# Editing a nanobody against Odoribacter GldH

The target is the gliding motility-associated lipoprotein GldH from Odoribacter.

Target sequence: MKRMLNLLGILAGLVLGTGCDHTTVGYLDVRNAGYRPDTVYFKAVLNPEDPEEARRIQFEIPWQTTPIEGVQGTLPISYQIRSIVCKQGQEEAIRQFRMIRKGVIELPWDHTVPRGDYIFNLQISNEGRSLAKDSLITIIIN

Starting nanobody, numbered sequentially along the chain: QVQLVETGGGLVQPGGSLRLSCTASGFISDAKYATWYRQAPGKQRELVAVINSSGRGTNYTDSVRGRFTISRDNTKNMVYLQMNSLKPEDTAVYYCNVENNSSWGQGTQVTVSS

Predicted structure:
């Protein structure tokens, strides 16, 4: 009687340990996360006499970075702007910079973000992991 | 080519307001954007503002942002520049233009002086 109860207790403990069949624990590796290029230039004022800038006005083309590179992990992976380091224009930057898919950072063509250097700190997340990466890209508004 | 006529300039004290108008000889609704420029004596012409064809998208040079408003009325074939909180450094001849138009009007003089 006591031996069988102890065996049932051990087996119940083992079944509980194996009965929670969660999928394989995901992973997230951001050691090599970055942008190429990691310094980009968006303009504060467009010059319609420049053909490329005229097209931006004409077609309402937003300013965009490249997608982030060097992130590996269990899908889906989300990208969030955690903070923006700048000397001035914090409120305007927070309001107008948007993160879109694959870590592309976007600004409307008719934005009002002041001239200056904007350094982006990101939060990169998937199921079960959330990692901060600082100073991944500088967007210079000039 | 479209002929452009600027009106509404004048002499105003600092802090005052003016509304500039741009009249075109042909339809400007086909142009993808319209602009206001200004030129002070001895300086190069500079962009002041741009507005897209729908009238919803705008961009301004730094020194006028928050004080000037560009607008357009495509049914009247008009472009406007509302200038508020005028400063002496806004003194210039103001010109309008539209996409792909090489003809300039005479402009309208704005003088901000105490």
């Amino acid at each position: 009687m006591k031996r069988m109860l102890n065996l049932l207790g051990i087996l119940a403990g083992l079944v509980l340990g194996t009965g929670c069949d969660h999928t394989t624990v995901g992973y997230l590796d951001v050691r090599n996360a970055g942008y190429r290029p990691d310094t980009v230039y968006f303009k504060a004022v467009l010059n319609p006499e420049d053909p490329e800038e005229a097209r931006r006005i004409q077609f309402e083309i937003p300013w965009q970075t490249t997608p982030i590179e060097g992130v590996q992990g269990t899908l889906p992976i989300s990208y969030q702007i955690r903070s923006i380091v700048c000397k001035q224009g914090q409120e305007e930057a927070i309001r107008q910079f948007r993160m879109i898919r694959k870590g592309v950072i976007e600004l409307p063509w008719d934005h009002t973000v002041p001239r200056g250097d904007y350094i982006f700190n990101l939060q990169i997340s998937n199921e079960g992991r959330s990692l901060a990466k600082d100073s991944l890209i500088t967007i210079i508004i000039n | 080519q479209v002929q452009l006529v600027e009106t509404g300039g004048g002499l105003v004290q600092p802090g005052g307001s003016l509304r500039l108008s741009c009249t075109a000889s042909g339809f400007i609704s086909d142009a993808k954007y319209a602009t206001w420029y200004r030129q002070a004596p001895g300086k190069q012409r500079e962009l002041v503002a741009v507005i897209n064809s729908s009238g919803r998208g705008t961009n301004y040079t730094d020194s006028v942002r928050g004080r000037f408003t560009i607008s357009r009325d495509n049914t009247k074939n008009m472009v406007y520049l509302q200038m508020n909180s005028l400063k002496p450094e806004d003194t210039a001849v103001y010109y309008c233009n539209v996409e792909n138009n090489s003809s300039w009007g005479q402009g309208t003089q704005v003088t901000v002086s105490s």

All structures and binding outcomes here are computed estimates, untested by experiment.

## CDR2 and the target loops

Q: What is the predicted binding outcome of G57D?

A: A large reduction, so the starting design remains the baseline. Gly57, in the binder's CDR2, only grazes target Trp109 and Asp110, and with aspartate there the complex cannot be modeled reliably. The new side chain may crowd this loop or restrict a backbone shape that glycine allows.

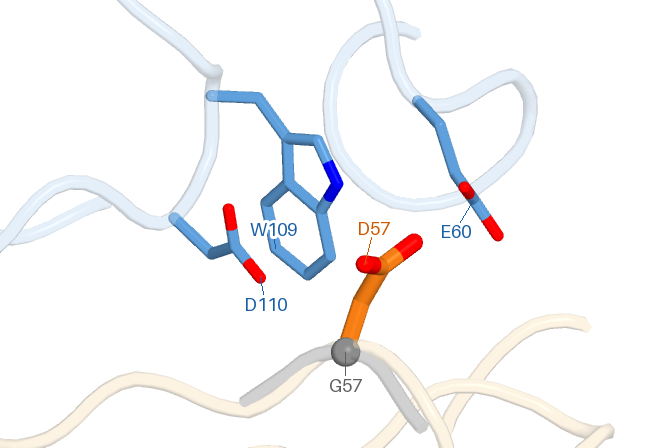
G57D overlaid on the earlier pose near target Glu60, Trp109 and Asp110, with the old side chain gray, the new one orange and target residues blue. Throughout, dashed lines are the polar contacts of just the one model drawn; only those that persist from model to model count as bonds in the text.

Q: Suppose N59I were present. Would the nanobody be expected to become a poorer binder?

A: Yes, a far poorer one. Asn59 in CDR2 hydrogen-bonds to the backbone of target Ala44 and Leu46. An isoleucine side chain cannot make such bonds, which may be why the variant has no dependable placement on the target.

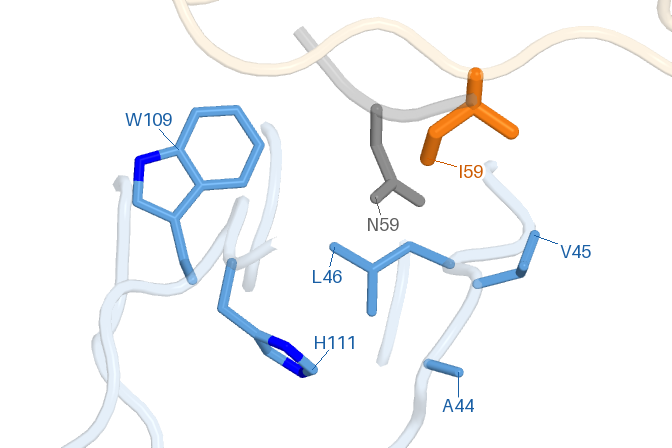
N59I with target Ala44, Val45, Leu46, Trp109 and His111.

Q: Can G57L be regarded as beneficial for predicted engagement of the target?

A: No, it is strongly detrimental. Binder Gly57 lightly touches target Trp109 and Asp110, whereas the leucine variant yields no convincing complex. Leucine is uncharged and fares as badly as aspartate, suggesting a problem of space or backbone shape.

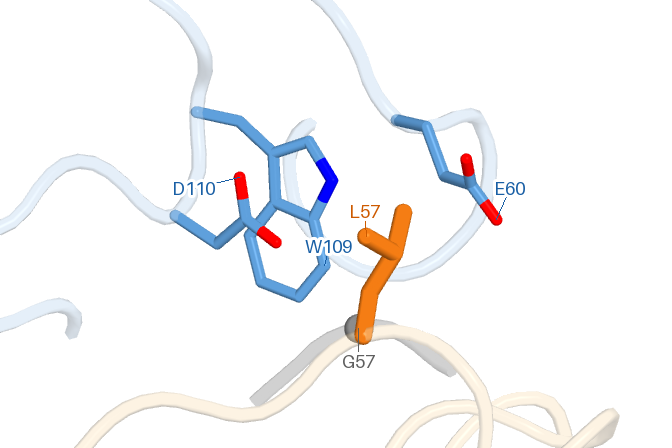
G57L overlaid on the earlier pose, with target Glu60, Trp109 and Asp110.

## CDR1 and CDR2 around target Pro48, Ile57 and Trp109

Q: Does predicted binding get worse or better with Y33F+S53R?

A: Much better, most likely, and this variant becomes the baseline. Tyr33 in CDR1 hydrogen-bonds to the backbone of target Pro48 and rests against Pro48 and Ile57. Phenylalanine gives up the hydroxyl and its bond but contacts target Pro48, Ala54, Ile57 and Gln58, a largely nonpolar patch that plausibly suits a plain ring.

At position 53 in CDR2, neither serine nor arginine keeps a lasting target contact. The contacts point toward Phe33, but the edits come together, so neither can be given the credit.

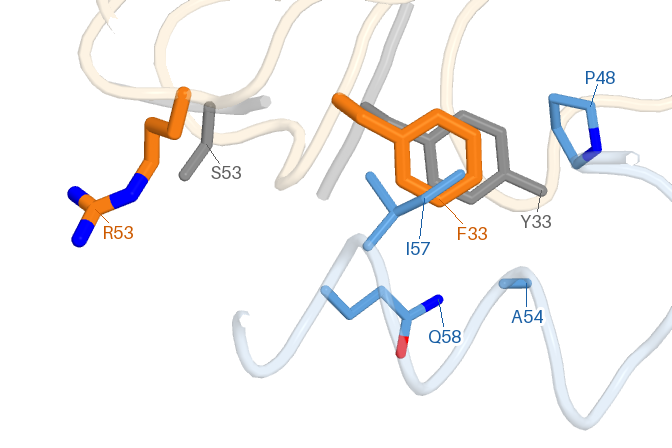
Y33F+S53R with target Pro48, Ala54, Ile57 and Gln58.

Q: Claim: the G57E variant and the baseline are predicted to bind about equally. True or false?

A: False; the variant is predicted to bind far worse. Binder Gly57 still skims target Trp109 and Asp110, and glutamate leaves the binding geometry uncertain. Repulsion from Asp110 could contribute, though it would not explain the leucine result.

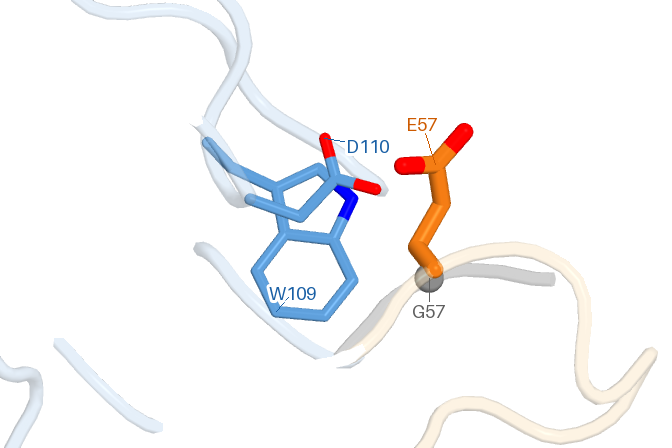
G57E overlaid on the earlier pose, with target Trp109 and Asp110.

Q: What does F33G do to modeled binding?

A: It reduces it sharply. Glycine removes the CDR1 ring that lies against target Pro48, Ala54, Ile57 and Gln58, and no reliable complex emerges. Lost nonpolar packing and a looser loop are both plausible causes.

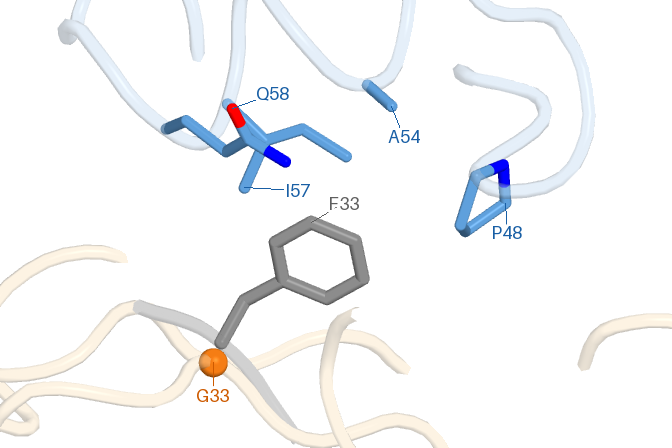
F33G overlaid on the earlier pose, with target Pro48, Ala54, Ile57 and Gln58.

Q: Suppose the binder carried K32Y. Would its predicted binding be poorer?

A: Yes, much poorer. Lys32 in CDR1 leans against target Gln58, while the tyrosine variant cannot be placed with confidence. A broad, rigid ring may not fit where the slender, flexible lysine does.

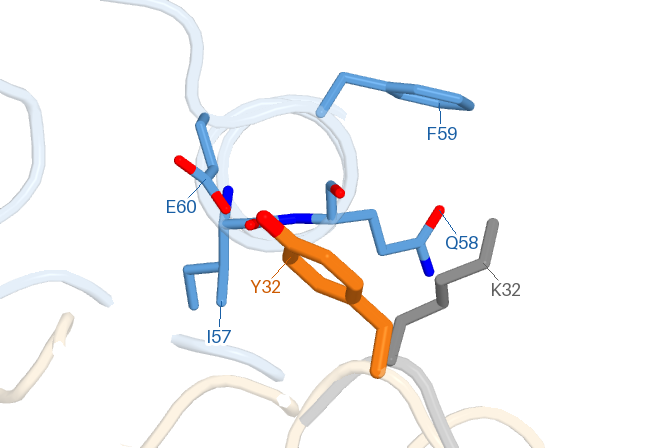
K32Y overlaid on the earlier pose, with target Ile57, Gln58, Phe59 and Glu60.

Q: Can V50N be considered beneficial for computed binding?

A: No, it is highly detrimental. Val50 in CDR2 makes a hydrophobic contact with target Ile57, and with asparagine no clear binding arrangement appears. The two side chains are similar in size, so the likely cost is burying a polar amide against a nonpolar surface.

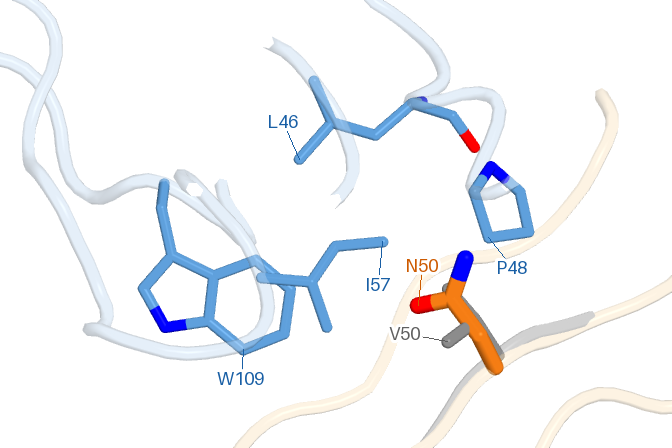
V50N with target Leu46, Pro48, Ile57 and Trp109.

Q: Is binding expected to get worse or better with R56Y?

A: Far worse, most likely. Arg56 in CDR2 only brushes target Asp110, yet the tyrosine variant has no trustworthy placement. Losing a positive charge near that aspartate might matter, but so faint a contact does not explain the size of the drop.

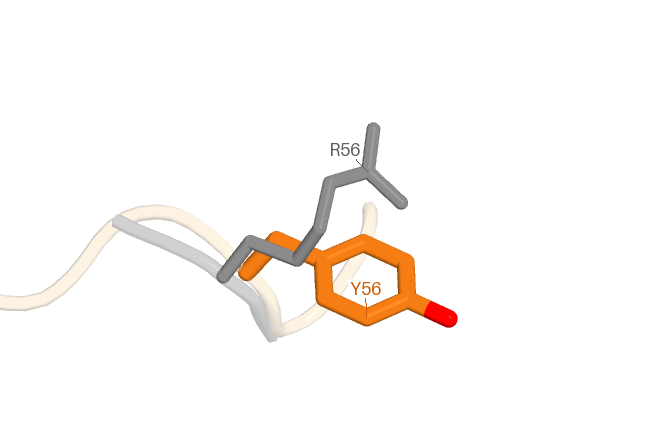
R56Y, with no target residue close enough to be drawn.

Q: Claim: the V50I variant matches the baseline in predicted binding. True or false?

A: False; the variant is predicted to bind better, and V50I joins Y33F+S53R in the baseline. Binder Val50 contacts target Ile57, and isoleucine keeps that contact while reaching Leu46 and Pro48. Its extra carbon appears to fill spare room among these nonpolar residues.

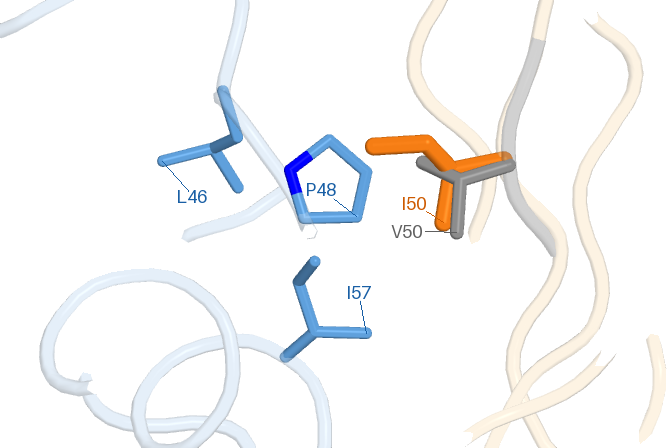
V50I with target Leu46, Pro48 and Ile57.

Q: What is the expected binding outcome of N52G?

A: A large reduction. Asn52 in CDR2 sits against target Trp109 in this baseline, though the hydrogen bond to target Glu60 seen in the starting design is absent. Glycine holds no steady contact with the target, suggesting that the position needs a side chain to meet the tryptophan or steady the loop.

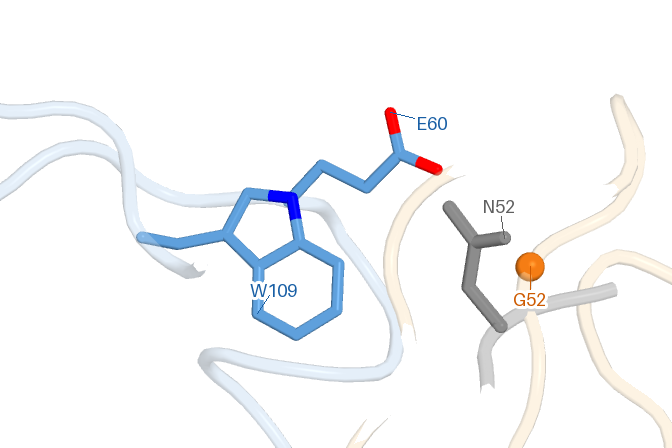
N52G with target Glu60 and Trp109.

Q: Suppose I50F were present. Would the modeled nanobody become a poorer binder?

A: Yes, by a wide margin. Binder Ile50 nestles among target Leu46, Pro48 and Ile57, but phenylalanine gives no well-defined complex. The ring is hydrophobic too, so its bulk or flat shape is the probable trouble in a space that accepts valine and isoleucine.

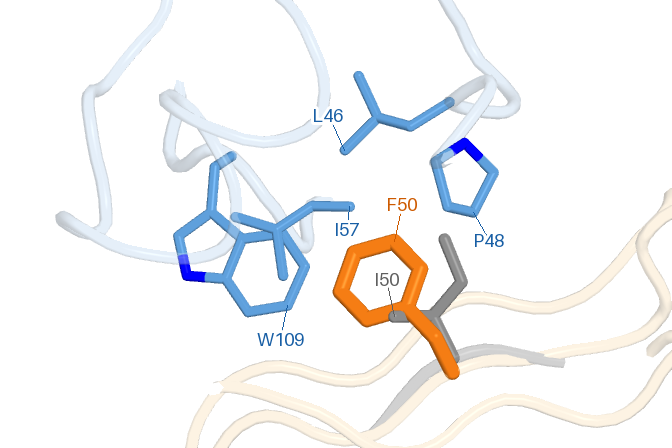
I50F overlaid on the earlier pose, with target Leu46, Pro48, Ile57 and Trp109.

## CDR contacts around target Leu46, Gln58 and Asp110

Q: On the present baseline, can N59I be regarded as beneficial for predicted engagement?

A: No, it is detrimental. Binder Asn59 hydrogen-bonds to the backbone of target Ala44 and Leu46, whereas Ile59 lies against target Val45, Leu46, Trp109 and Asp110. Elsewhere, binder Glu99 gains a hydrogen bond to target Gln58, while packing is lost between binder Ile50 and target Leu46 and between binder Asp62 and target Arg115.

The new contacts apparently do not repay what is lost. Since N59I also fares poorly on the starting design, the backbone hydrogen bonds look worth keeping.

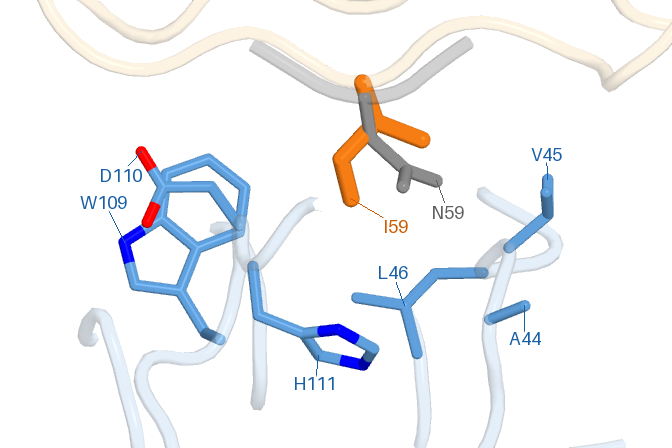
N59I with target Ala44, Val45, Leu46, Trp109, Asp110 and His111.

Q: Does computed binding get worse or better with F33M+E99Y?

A: Most likely neither, and the baseline stays as it is. Binder Phe33 here contacts target Pro48, Ala54 and Ile57. Methionine contacts Ala54, Ile57 and Gln58 instead, and its backbone hydrogen-bonds to Gln58. In CDR3, Glu99 hardly reaches target Gln58, while Tyr99 settles against Ala54 and Gln58.

Binder Ala31 also gains a backbone hydrogen bond to target Gln58, and binder Tyr37 and Ile50 meet target Glu49 and Trp109, respectively. Binder Lys32 and Asp62 lose their respective packing against target Gln58 and Arg115. These changes may cancel out, and the effect of either edit alone is unknown.

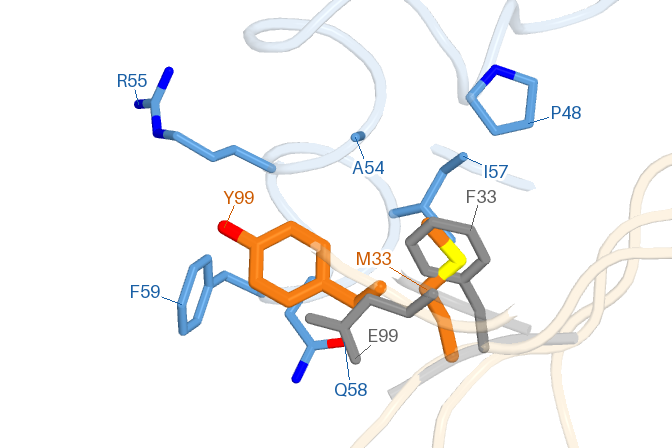
F33M+E99Y with target Pro48, Ala54, Arg55, Ile57, Gln58 and Phe59.

Q: Claim: the G57N variant and the baseline have about equal predicted binding. True or false?

A: False; the variant is expected to bind much worse. The glancing contact of binder Gly57 with target Trp109 and Asp110 gives way to an uncertain complex. Asparagine can often stand in for glycine in turns, so this site appears especially restrictive.

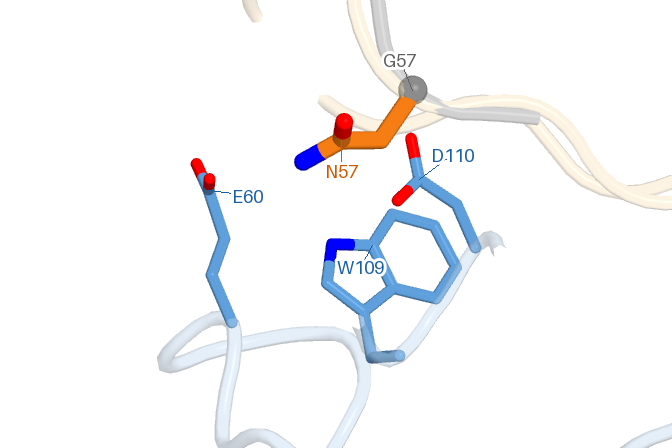
G57N overlaid on the earlier pose, with target Glu60, Trp109 and Asp110.

Q: What binding outcome is predicted for N52S?

A: An improvement, and N52S is carried into the baseline. Like asparagine, serine at this CDR2 position rests against target Trp109. Further off, binder Phe33 and Glu99 now press against target Gln58, and Glu99 hydrogen-bonds to it. Binder Lys32 loses its packing with that glutamine, as does binder Asp62 with target Arg115.

The smaller side chain may let the interface settle differently while preserving the tryptophan contact that glycine loses.

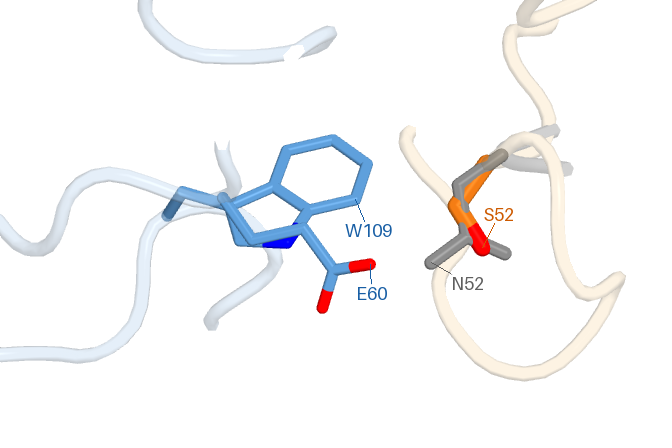
N52S with target Glu60 and Trp109.

Q: Suppose G57R+E99H were present. Would a poorer binder be predicted?

A: Yes, a far poorer one. Where binder Gly57 scarcely meets target Trp109 and Asp110, arginine lies against both and forms a salt bridge with Asp110. His99 in CDR3 keeps contact with target Gln58 but lacks the hydrogen bond of Glu99. Binder Ser52 also loses target Trp109, and binder Asn59 loses its bond to the backbone of target Leu46.

Arginine may gain its salt bridge by displacing its CDR2 neighbors. That would fit the other Gly57 replacements, although E99H may share the blame.

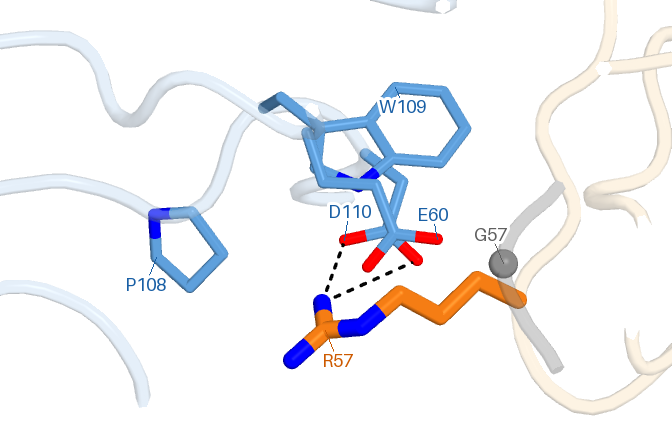
G57R with target Glu60, Pro108, Trp109 and Asp110.

Q: Can T58I be regarded as beneficial for modeled binding?

A: No, it is severely detrimental. Threonine and isoleucine at this CDR2 position both make only marginal contact with target Trp109 and Asp110, so the contacts do not explain the result.

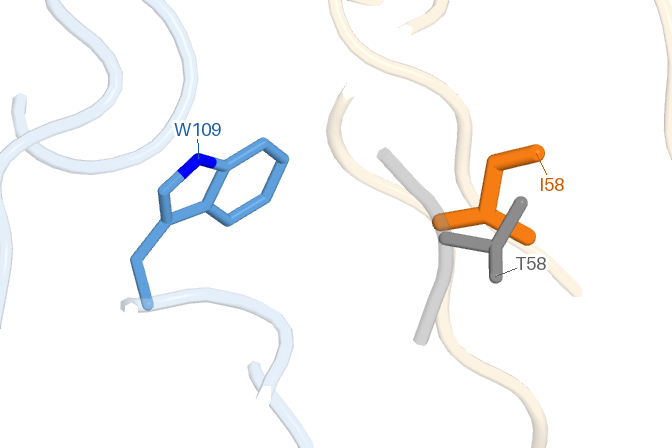
T58I with target Trp109.

## The whole interface

The best design overall carries Y33F+V50I+N52S+S53R and is predicted to bind far better than the start, with a confidently modeled interface.

Final sequence: QVQLVETGGGLVQPGGSLRLSCTASGFISDAKFATWYRQAPGKQRELVAIISRSGRGTNYTDSVRGRFTISRDNTKNMVYLQMNSLKPEDTAVYYCNVENNSSWGQGTQVTVSS

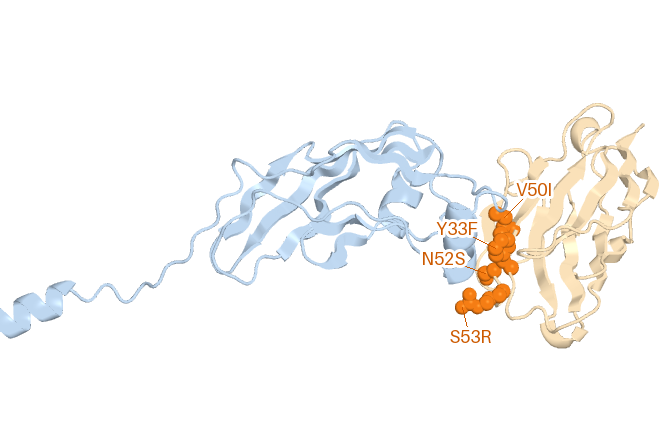
The final complex, with the target pale blue, the binder pale orange and side chains that differ from the start as orange spheres.

The predictions favor a binder that covers the nonpolar patch of target Leu46, Pro48, Ala54 and Ile57 with closely fitting side chains. Binder Phe33 and Ile50 do this, supported by Thr35 and Leu47 against target Pro48. Position 33 appears to need a substantial hydrophobic group: phenylalanine is favored as introduced with Arg53, and methionine is about as good when paired with Tyr99. Position 50 does best with a branched aliphatic side chain, isoleucine ahead of valine.

Around that patch, the favored design has the small Ser52 against target Trp109 and the Asn59 amide bonded to the backbone of target Ala44 and Leu46. Binder Glu99 hydrogen-bonds to target Gln58, and framework Asp62 forms a salt bridge with target Arg115.

The predictions argue against glycine at binder positions 33 and 52, asparagine or phenylalanine at 50, tyrosine at 32 or 56, and isoleucine at 58 or 59. Most consistently, they favor keeping Gly57, where every variant with a side chain fares far worse despite how little the glycine touches the target.